# Fitting a minibinder to a bacterial DUF7710 domain

The binder covers a patch made mostly of loops on a bacterial DUF7710 domain-containing protein. Aromatic side chains lie there among polar groups, with an aspartate and a lysine supplying opposite charges. Against this surface, the 90-residue minibinder sets its first helix and part of its β-sheet. All structures and outcomes here are model predictions, not experimental results.

Target sequence: MDYIWIFKGSGKTEFPSAVFSKKSNAIKWIAENELTGVLTKYPIDIPLFEWAIENDYFTPKNELQRNAKAIENFNSAYLEHYHFKKGK

Starting binder: DLAEEYGKEIAEALSKEGPNAPADDKGVSIEYLPSSNSIILKDANGKKRQYLIDKDLKEALSKFIESPAFKKLSPELRKKLKKIVKEINQ

The predicted pose of the binder on its target:
């Protein structure tokens, strides 16, 4: 399974500021610029809704948990992630 | 009844708290993640399940903290679970 590292800064924006194929490159960039935010590992080509079901982390309980809103807004706490404060 | 289904899953996941957890792991945990509108349960075997918060899950958790199974949980877990139930019912 291929995955990618996404960095979201501490600001009010909900959009990530960088994407990295390698964790080490992301960590170096965060350290060099003393950044604050969250670095999260995402599977490539697998939506999180499907990923969570395939890994048995989530089972939709009714049709409201299978509708477009549930799919488009789904986020998983089980994605590997790291918090940074001023590069550390 | 979905609330009953949640209640069985909660009791099953949390009822195995004990000293025989793997090294470096307490075994059982519960987390509330507001950003994902989710409750995360990890049982004594390390199995993790994510639950989207709906009215039936709120009912199941509220009933669980009044149950005998809840009283058998560690003080730390009881305190955390009561806090979570309070937060999700606001």
């Amino acid at each position: 399974m291929d995955y990618i590292w996404i960095f979201k800064g501490s600001g009010k924006t909900e959009f990530p500021s960088a994407v990295f194929s390698k964790k080490s490159n992301a960590i170096k960039w965060i350290a060099e610029n003393e950044l604050t935010g969250v670095l999260t590992k995402y599977p490539i080509d697998i939506p999180l809704f499907e990923w969570a079901i395939e890994n048995d982390y989530f089972t939709p309980k009714n049709e409201l948990q299978r509708n477009a809103k549930a799919i488009e807004n789904f986020n998983s706490a089980y994605l590997e992630h790291y918090h940074f404060k001023k590069g550390k | 009844d979905l609330a009953e289904e949640y209640g069985k899953e909660i009791a099953e996941a949390l009822s195995k708290e004990g000293p025989n957890a793997p090294a470096d792991d307490k075994g059982v945990s519960i987390e509330y993640l507001p950003s994902s509108n989710s409750i995360i349960l990890k049982d004594a075997n390390g199995k993790k399940r994510q639950y989207l918060i709906d009215k039936d899950l709120k009912e199941a958790l509220s009933k669980f903290i009044e149950s005998p199974a809840f009283k058998k949980l560690s003080p730390e877990l009881r305190k955390k679970l009561k806090k979570i139930v309070k937060e999700i019912n606001q």

The binder's strand 3 runs along the target's loops, where its Gln50 pairs backbone to backbone with target Tyr57. From helix 1, binder Leu2, Glu5, Tyr6 and Glu9 gather around target Lys61. Each mutant is built from, and compared with, the best design so far, called the working design.

## p.Ser36Leu

Set against the starting binder, the p.Ser36Leu mutant is predicted to bind far better. The serine, in a binder loop, only grazes target Asn75, whereas leucine rests against both Asn75 and Ala77. Elsewhere, binder Leu41 gains a backbone hydrogen bond to target Tyr78, and binder Lys48 settles against target Tyr57. The gain may therefore reflect better seating of the sheet as well as added nonpolar contact. This mutant becomes the working design.

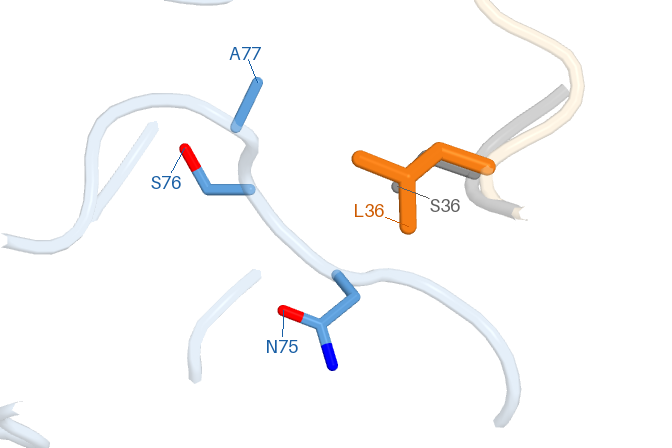
Binder p.Ser36Leu near target Asn75, Ser76 and Ala77, with the old side chain gray, the new one orange and target residues blue. The close-ups each come from a single predicted structure, whose polar contacts are dashed; the text follows the consensus of the predictions, so the two can differ.

## p.Gln50Met

Given p.Gln50Met, the mutant is expected to fall far short of the working design in binding. Besides its backbone pairing, this strand 3 glutamine lies against target Phe74 and hydrogen bonds to the backbone of target Asn75. Methionine is similar in size but lacks the amide, and the mutant has no reliable placement on the target. The site probably needs polar bonding as well as bulk, so glutamine stays.

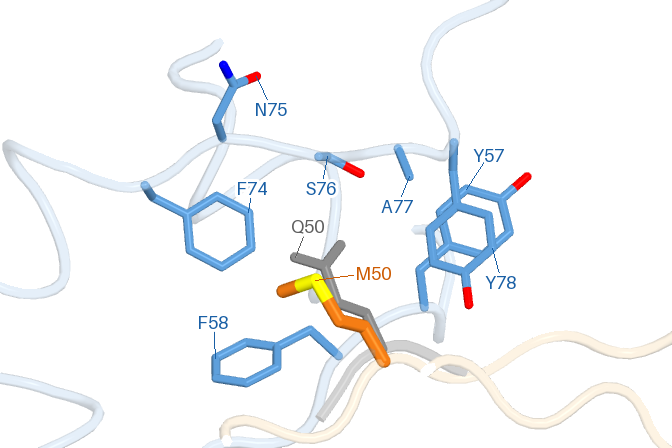
Binder p.Gln50Met with target Tyr57, Phe74, Asn75 and neighboring residues.

## p.Glu5Asp, p.Leu33Tyr, p.Lys47Arg and p.Lys48Arg

Together, p.Glu5Asp, p.Leu33Tyr, p.Lys47Arg and p.Lys48Arg are predicted to disfavor binding strongly. In helix 1, the shorter Asp5 loses glutamate's salt bridge to target Lys61. In strand 3, Arg47 gives up lysine's bridge to target Asp56, while Arg48 hydrogen bonds to target Tyr57 and stays against Tyr78. Tyr33, in strand 1, makes fuller contact with target Ala77.

The lost bridges plausibly outweigh the gains, though no single mutation can be blamed, and none is kept. Preserving a charge does not necessarily preserve its geometry.

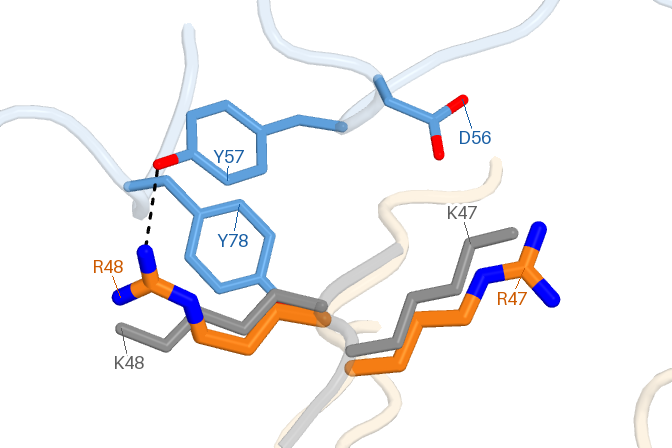
Binder p.Lys48Arg and p.Lys47Arg beside target Asp56, Tyr57 and Tyr78.

## p.Leu2Arg, p.Leu36Phe, p.Arg49Gln and p.Gln50Glu

If the binder is given p.Leu2Arg, p.Leu36Phe, p.Arg49Gln and p.Gln50Glu, it will likely bind far worse. No dependable complex emerges, so only the old contacts offer clues. Arg2 brings a positive charge to where leucine touched target Lys61, and Phe36 enlarges the loop residue beside target Asn75 and Ala77. In strand 3, Gln49 cannot form a salt bridge with target Asp56, and Glu50 lacks the donor for a bond to the backbone of target Asn75. Any of these could matter, and the set is dropped.

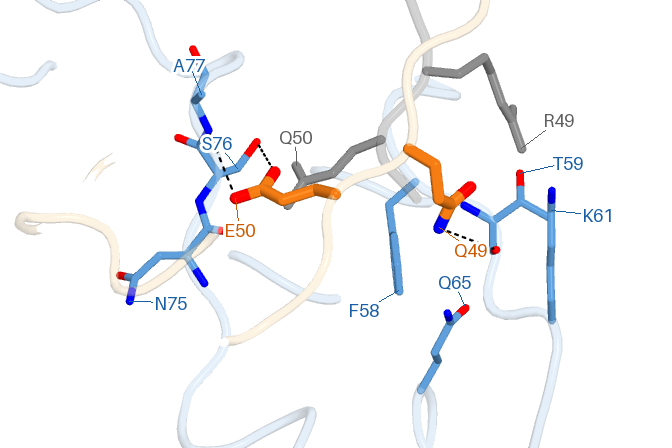
Binder p.Gln50Glu and p.Arg49Gln with target residues including Phe58, Thr59, Lys61 and Asn75.

## p.Ile40Tyr

The computed result for p.Ile40Tyr is tighter binding. The isoleucine, in strand 2, lies against target Ala77 and Tyr78. Tyrosine keeps that contact and adds a hydrogen bond to the backbone of Ala77, a sensible pairing of ring and hydroxyl for a loop with exposed peptide groups.

Binder Leu36 and Gln50 also engage target Ser76, the latter through a hydrogen bond, although binder Leu52 slips off target Phe74. The added polar bonds probably account for the gain, and Tyr40 joins the working design.

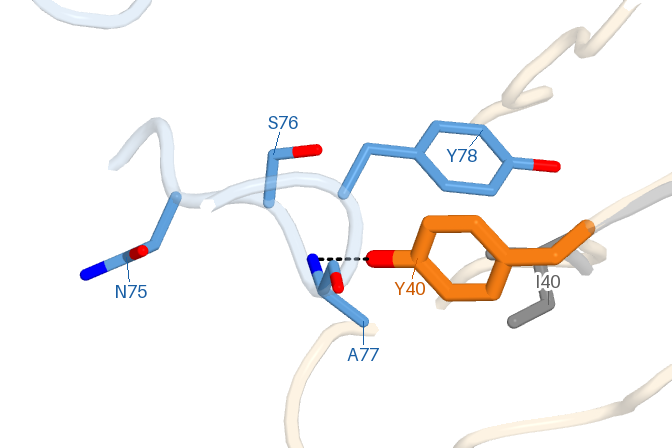
Binder p.Ile40Tyr beside target Asn75, Ser76, Ala77 and Tyr78.

## p.Ala69Lys

For p.Ala69Lys, the prediction is that binding stays about flat. This position is in the binder's helix 3, and neither alanine nor lysine makes lasting contact with the target. The new charge apparently has no partner across the interface, and Ala69 remains.

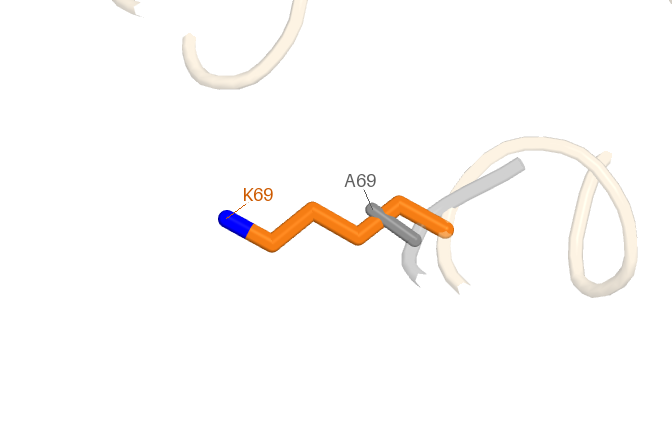
Binder p.Ala69Lys, with no target residue near enough to draw.

## p.Ile39Val

Compared with the working design, the p.Ile39Val mutant is practically indistinguishable in predicted binding. Although it sits next to binder Tyr40 in strand 2, neither side chain engages the target; neighbors in a strand usually point to opposite faces. Binder Leu52 regains its contact with target Phe74 without evident benefit, and the mutation is not adopted.

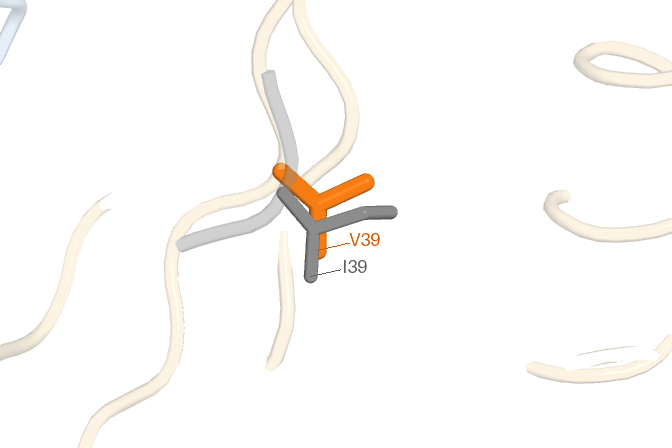
Binder p.Ile39Val, with no target residue close enough to appear.

## p.Lys48Arg, p.Arg49Ser, p.Gln50Ile and p.Tyr51Arg

With p.Lys48Arg, p.Arg49Ser, p.Gln50Ile and p.Tyr51Arg, the mutant is expected to trail the working design by a wide margin. The middle of strand 3 is rewritten, and no convincing bound arrangement results. Ser49 lacks the charge that paired with target Asp56, and Ile50 has no polar side chain to offer target Asn75 or Ser76. Arg51 could repel target Lys61, which the tyrosine only brushed, while Arg48 alters the residue lying against target Tyr57 and Tyr78. These effects cannot be separated, and all are discarded.

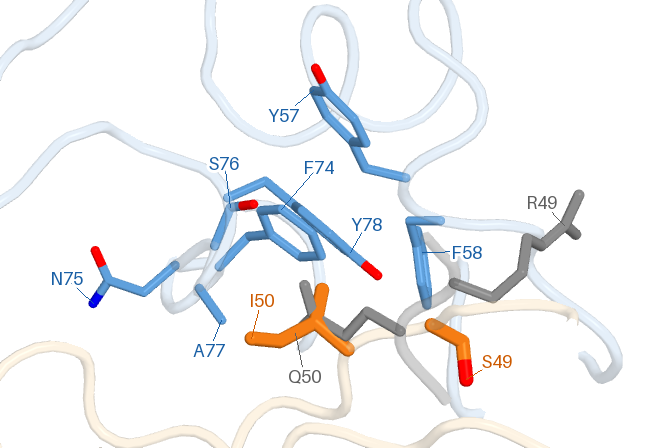
Binder p.Gln50Ile and p.Arg49Ser with target Tyr57, Phe58 and the stretch from Phe74 to Tyr78.

## p.Gln50Arg

Placing p.Gln50Arg in the binding region is predicted to disfavor binding heavily. In the working design, the glutamine nestles among target Phe74, Ser76 and Tyr78 and hydrogen bonds to Asn75 and Ser76. Arginine can donate hydrogen bonds too, but it is longer and charged, and the mutant cannot be placed with confidence. Taken with the methionine result, this suggests that the site wants a neutral amide of the right reach. Gln50 is retained.

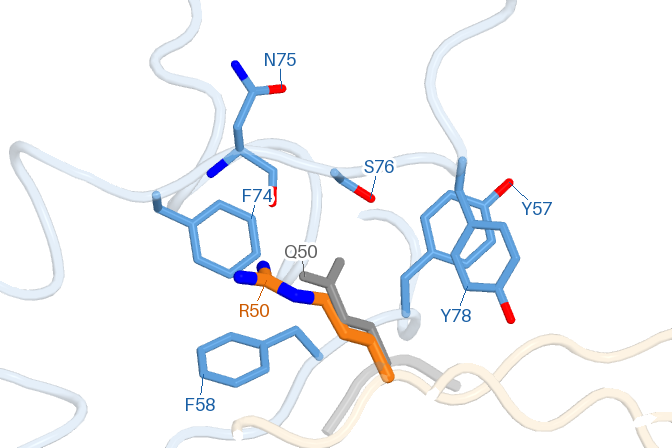
Binder p.Gln50Arg, laid onto the earlier design's pose, among target Tyr57, Phe74, Asn75, Ser76 and Tyr78.

## p.Leu33Arg

A binder given p.Leu33Arg will likely bind much as before. At this strand 1 position, leucine and arginine alike only skim target Ala77. Such a marginal contact seems indifferent even to a switch from nonpolar to charged, and the working design is unchanged.

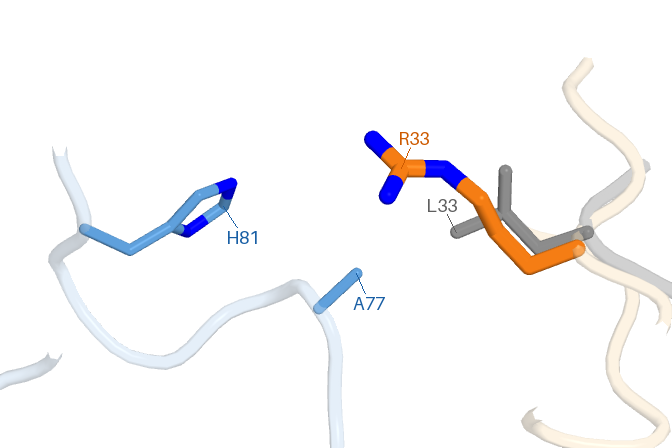
Binder p.Leu33Arg near target Ala77 and His81.

## p.Leu36Ser, p.Arg49Lys, p.Lys63Gly and p.Ile88Leu

For p.Leu36Ser, p.Arg49Lys, p.Lys63Gly and p.Ile88Leu together, the computed binding is tighter. In strand 3, Lys49 keeps the salt bridge to target Asp56 and the backbone bond to target Tyr78, and adds a hydrogen bond to the backbone of Asp56. It loses arginine's bond to target Thr59, but also its close approach to the like charge of target Lys61.

In the loop, the restored Ser36 lies against target Asn75 instead of Ser76 and Ala77, and binder Leu52 meets target Phe74 again. Gly63 in helix 2 and Leu88 in helix 4 have no stable target contacts, nor did their predecessors.

Relief of charge repulsion is a plausible explanation, but no mutation is isolated. Leu36, helpful earlier, appears dispensable in this setting, where Tyr40 also covers target Ala77. All four mutations enter the working design.

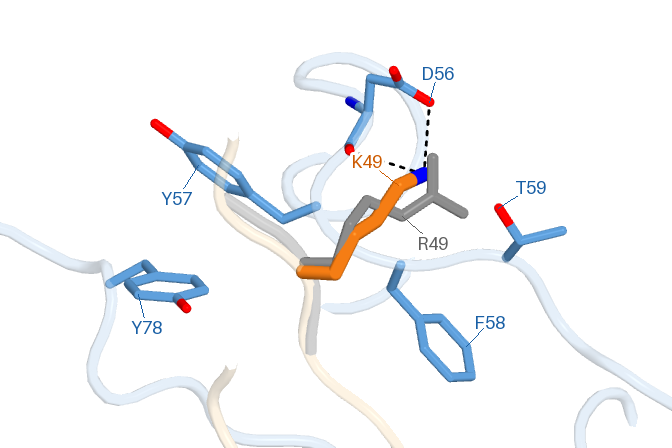
Binder p.Arg49Lys with target Asp56, Tyr57, Phe58, Thr59 and Tyr78.

## p.Leu52Phe

The prediction for p.Leu52Phe is that binding goes down. Both side chains reach from strand 3 to target Phe58, Gln65 and Phe74, and binder Lys49 even gains a hydrogen bond to target Thr59. The contacts do not explain the decline, though a rigid ring may fit this space less comfortably. Leucine stays.

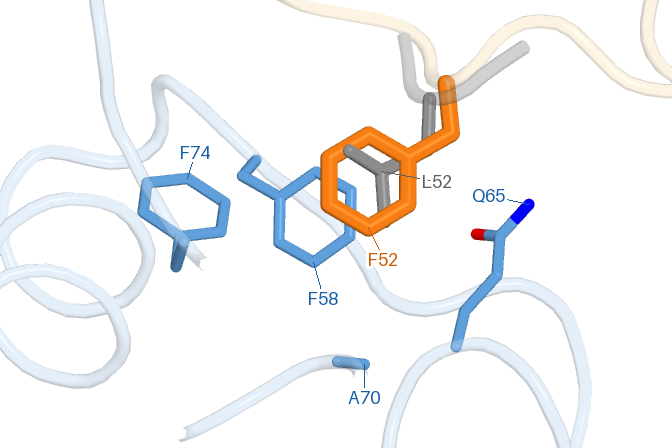
Binder p.Leu52Phe among target Phe58, Gln65, Ala70 and Phe74.

## p.Tyr6Arg

Set against the working design, the p.Tyr6Arg mutant is far inferior in modelled binding. The helix 1 tyrosine lies against target Lys61 and hydrogen bonds to target Gln65. Arginine still touches Lys61, but loses that bond and brings a like charge. The disruption spreads: binder Leu2 and Glu5 let go of Lys61, and binder Asp54 loses its hydrogen bond to Gln65. Tyrosine seems to help organize this side of the interface, and it is kept.

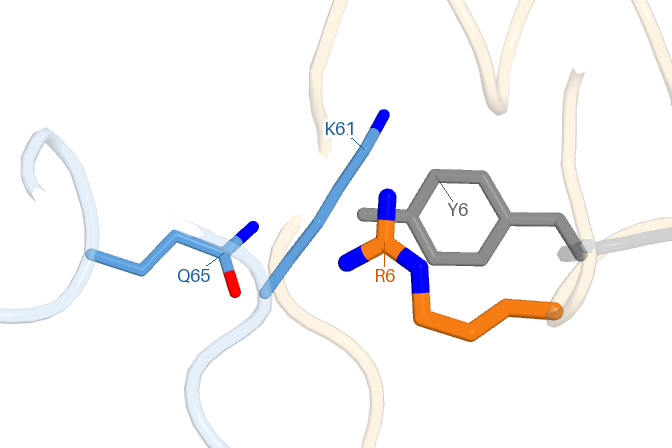
Binder p.Tyr6Arg beside target Lys61 and Gln65.

## p.Leu41Ile

Given p.Leu41Ile, the mutant is expected to roughly equal the working design in binding. This strand 2 residue meets target Tyr78 through a backbone hydrogen bond, which isoleucine makes as well. That probably explains why the side-chain swap matters so little. Leu41 remains.

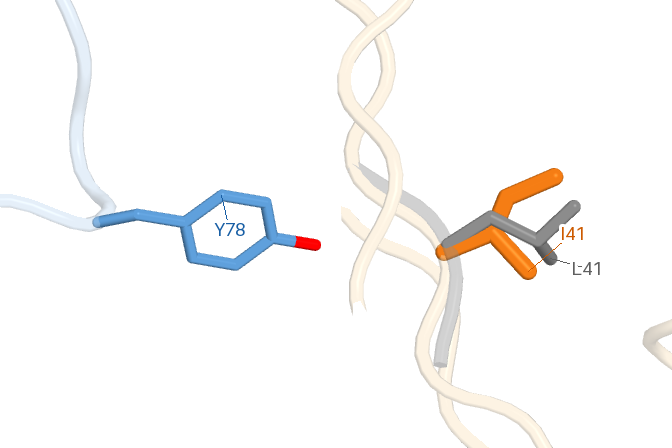
Binder p.Leu41Ile next to target Tyr78.

## p.Leu33Ala

The mutation p.Leu33Ala has an essentially neutral influence on predicted binding. Trimming the strand 1 side chain removes its faint touch on target Ala77. With both alanine and arginine tolerated, this position appears to contribute little. The working design keeps leucine.

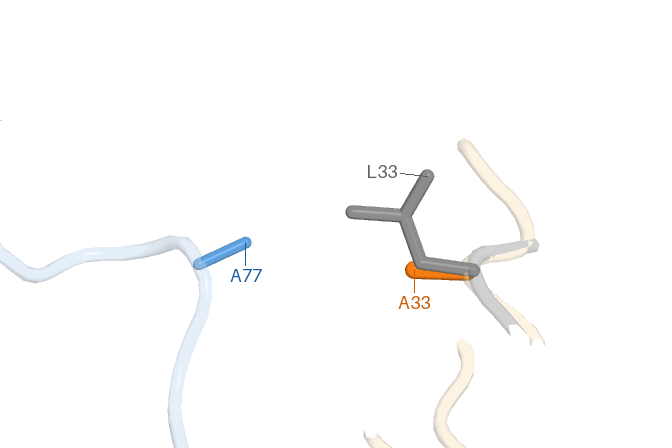
Binder p.Leu33Ala near target Ala77.

## p.Glu5Gln, p.Glu9Asp, p.Leu33Ile and p.Lys48Val

If the binder receives p.Glu5Gln, p.Glu9Asp, p.Leu33Ile and p.Lys48Val, it will likely bind much worse. In helix 1, neutral Gln5 loses the salt bridge to target Lys61, while Asp9 maintains its own. In strand 3, the short Val48 still touches target Tyr78 but no longer reaches Tyr57. Ile33, like leucine, only grazes target Ala77 from strand 1. Positions 5 and 48 are the likeliest causes, although neither is tested alone, and the set is not carried forward.

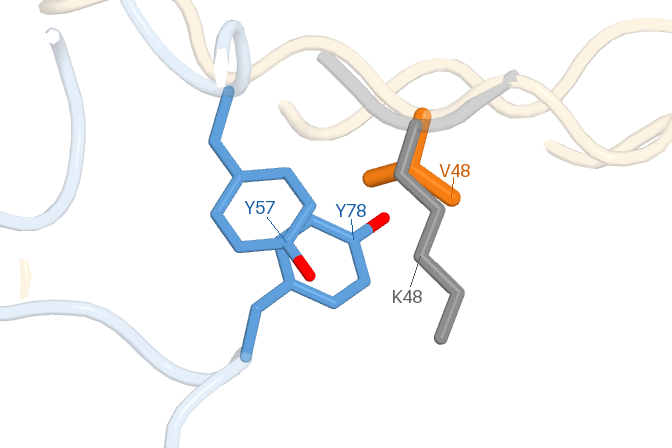
Binder p.Lys48Val beside target Tyr57 and Tyr78.

## p.Tyr6Phe

The computed result for p.Tyr6Phe is far weaker binding. Only a hydroxyl is removed from helix 1, yet the hydrogen bond to target Gln65 disappears and the ring retains just a glancing contact with target Lys61. The hydroxyl probably holds the ring in position. Arginine also loses this bond and also fares poorly, which supports that reading. Tyr6 stays.

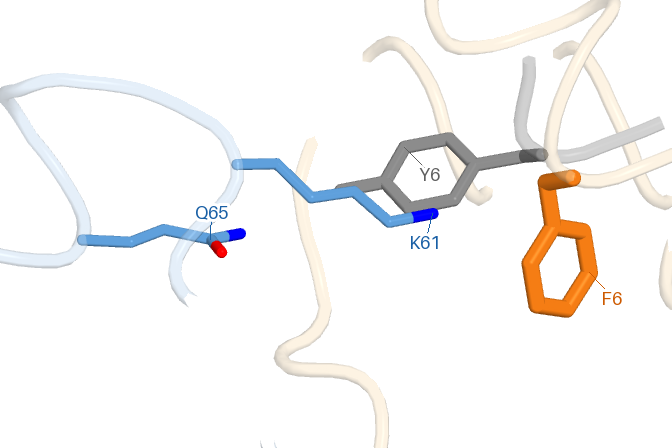
Binder p.Tyr6Phe beside target Lys61 and Gln65.

## The resulting design

The best design overall carries p.Ile40Tyr, p.Arg49Lys, p.Lys63Gly and p.Ile88Leu, with position 36 back at its original serine. It is predicted to bind far better than the starting binder, and its interface is modelled with confidence.

Final binder: DLAEEYGKEIAEALSKEGPNAPADDKGVSIEYLPSSNSIYLKDANGKKKQYLIDKDLKEALSGFIESPAFKKLSPELRKKLKKIVKELNQ

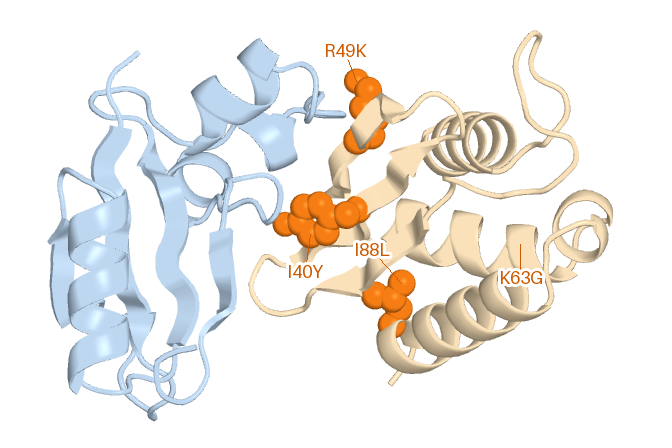
The whole final complex, with the target pale blue, the binder pale orange and side chains that differ from the start as orange spheres.

## What this target wants from a binder

The predictions favor a binder whose strand 3 pairs with target Tyr57 and offers glutamine at position 50 to target Asn75 and Ser76. They favor tyrosine at position 6, bonding to target Gln65, and at position 40, covering target Ala77 and Tyr78 while bonding to the loop's backbone. Leucine suits position 52 better than phenylalanine does.

Evidence from combined mutations is less direct. It points to acidic residues facing target Lys61, especially binder Glu5, to a long side chain at binder position 48 against target Tyr57 and Tyr78, and to a positive charge at position 49 for target Asp56. Lysine supplies that charge without crowding Lys61.

The predictions argue against replacing binder Gln50 or Tyr6, shortening or neutralizing Glu5, and bringing positive charge close to target Lys61. The value of leucine at binder position 36 seems to depend on context, while the single mutations tried at positions 33, 39, 41 and 69 leave predicted binding about the same.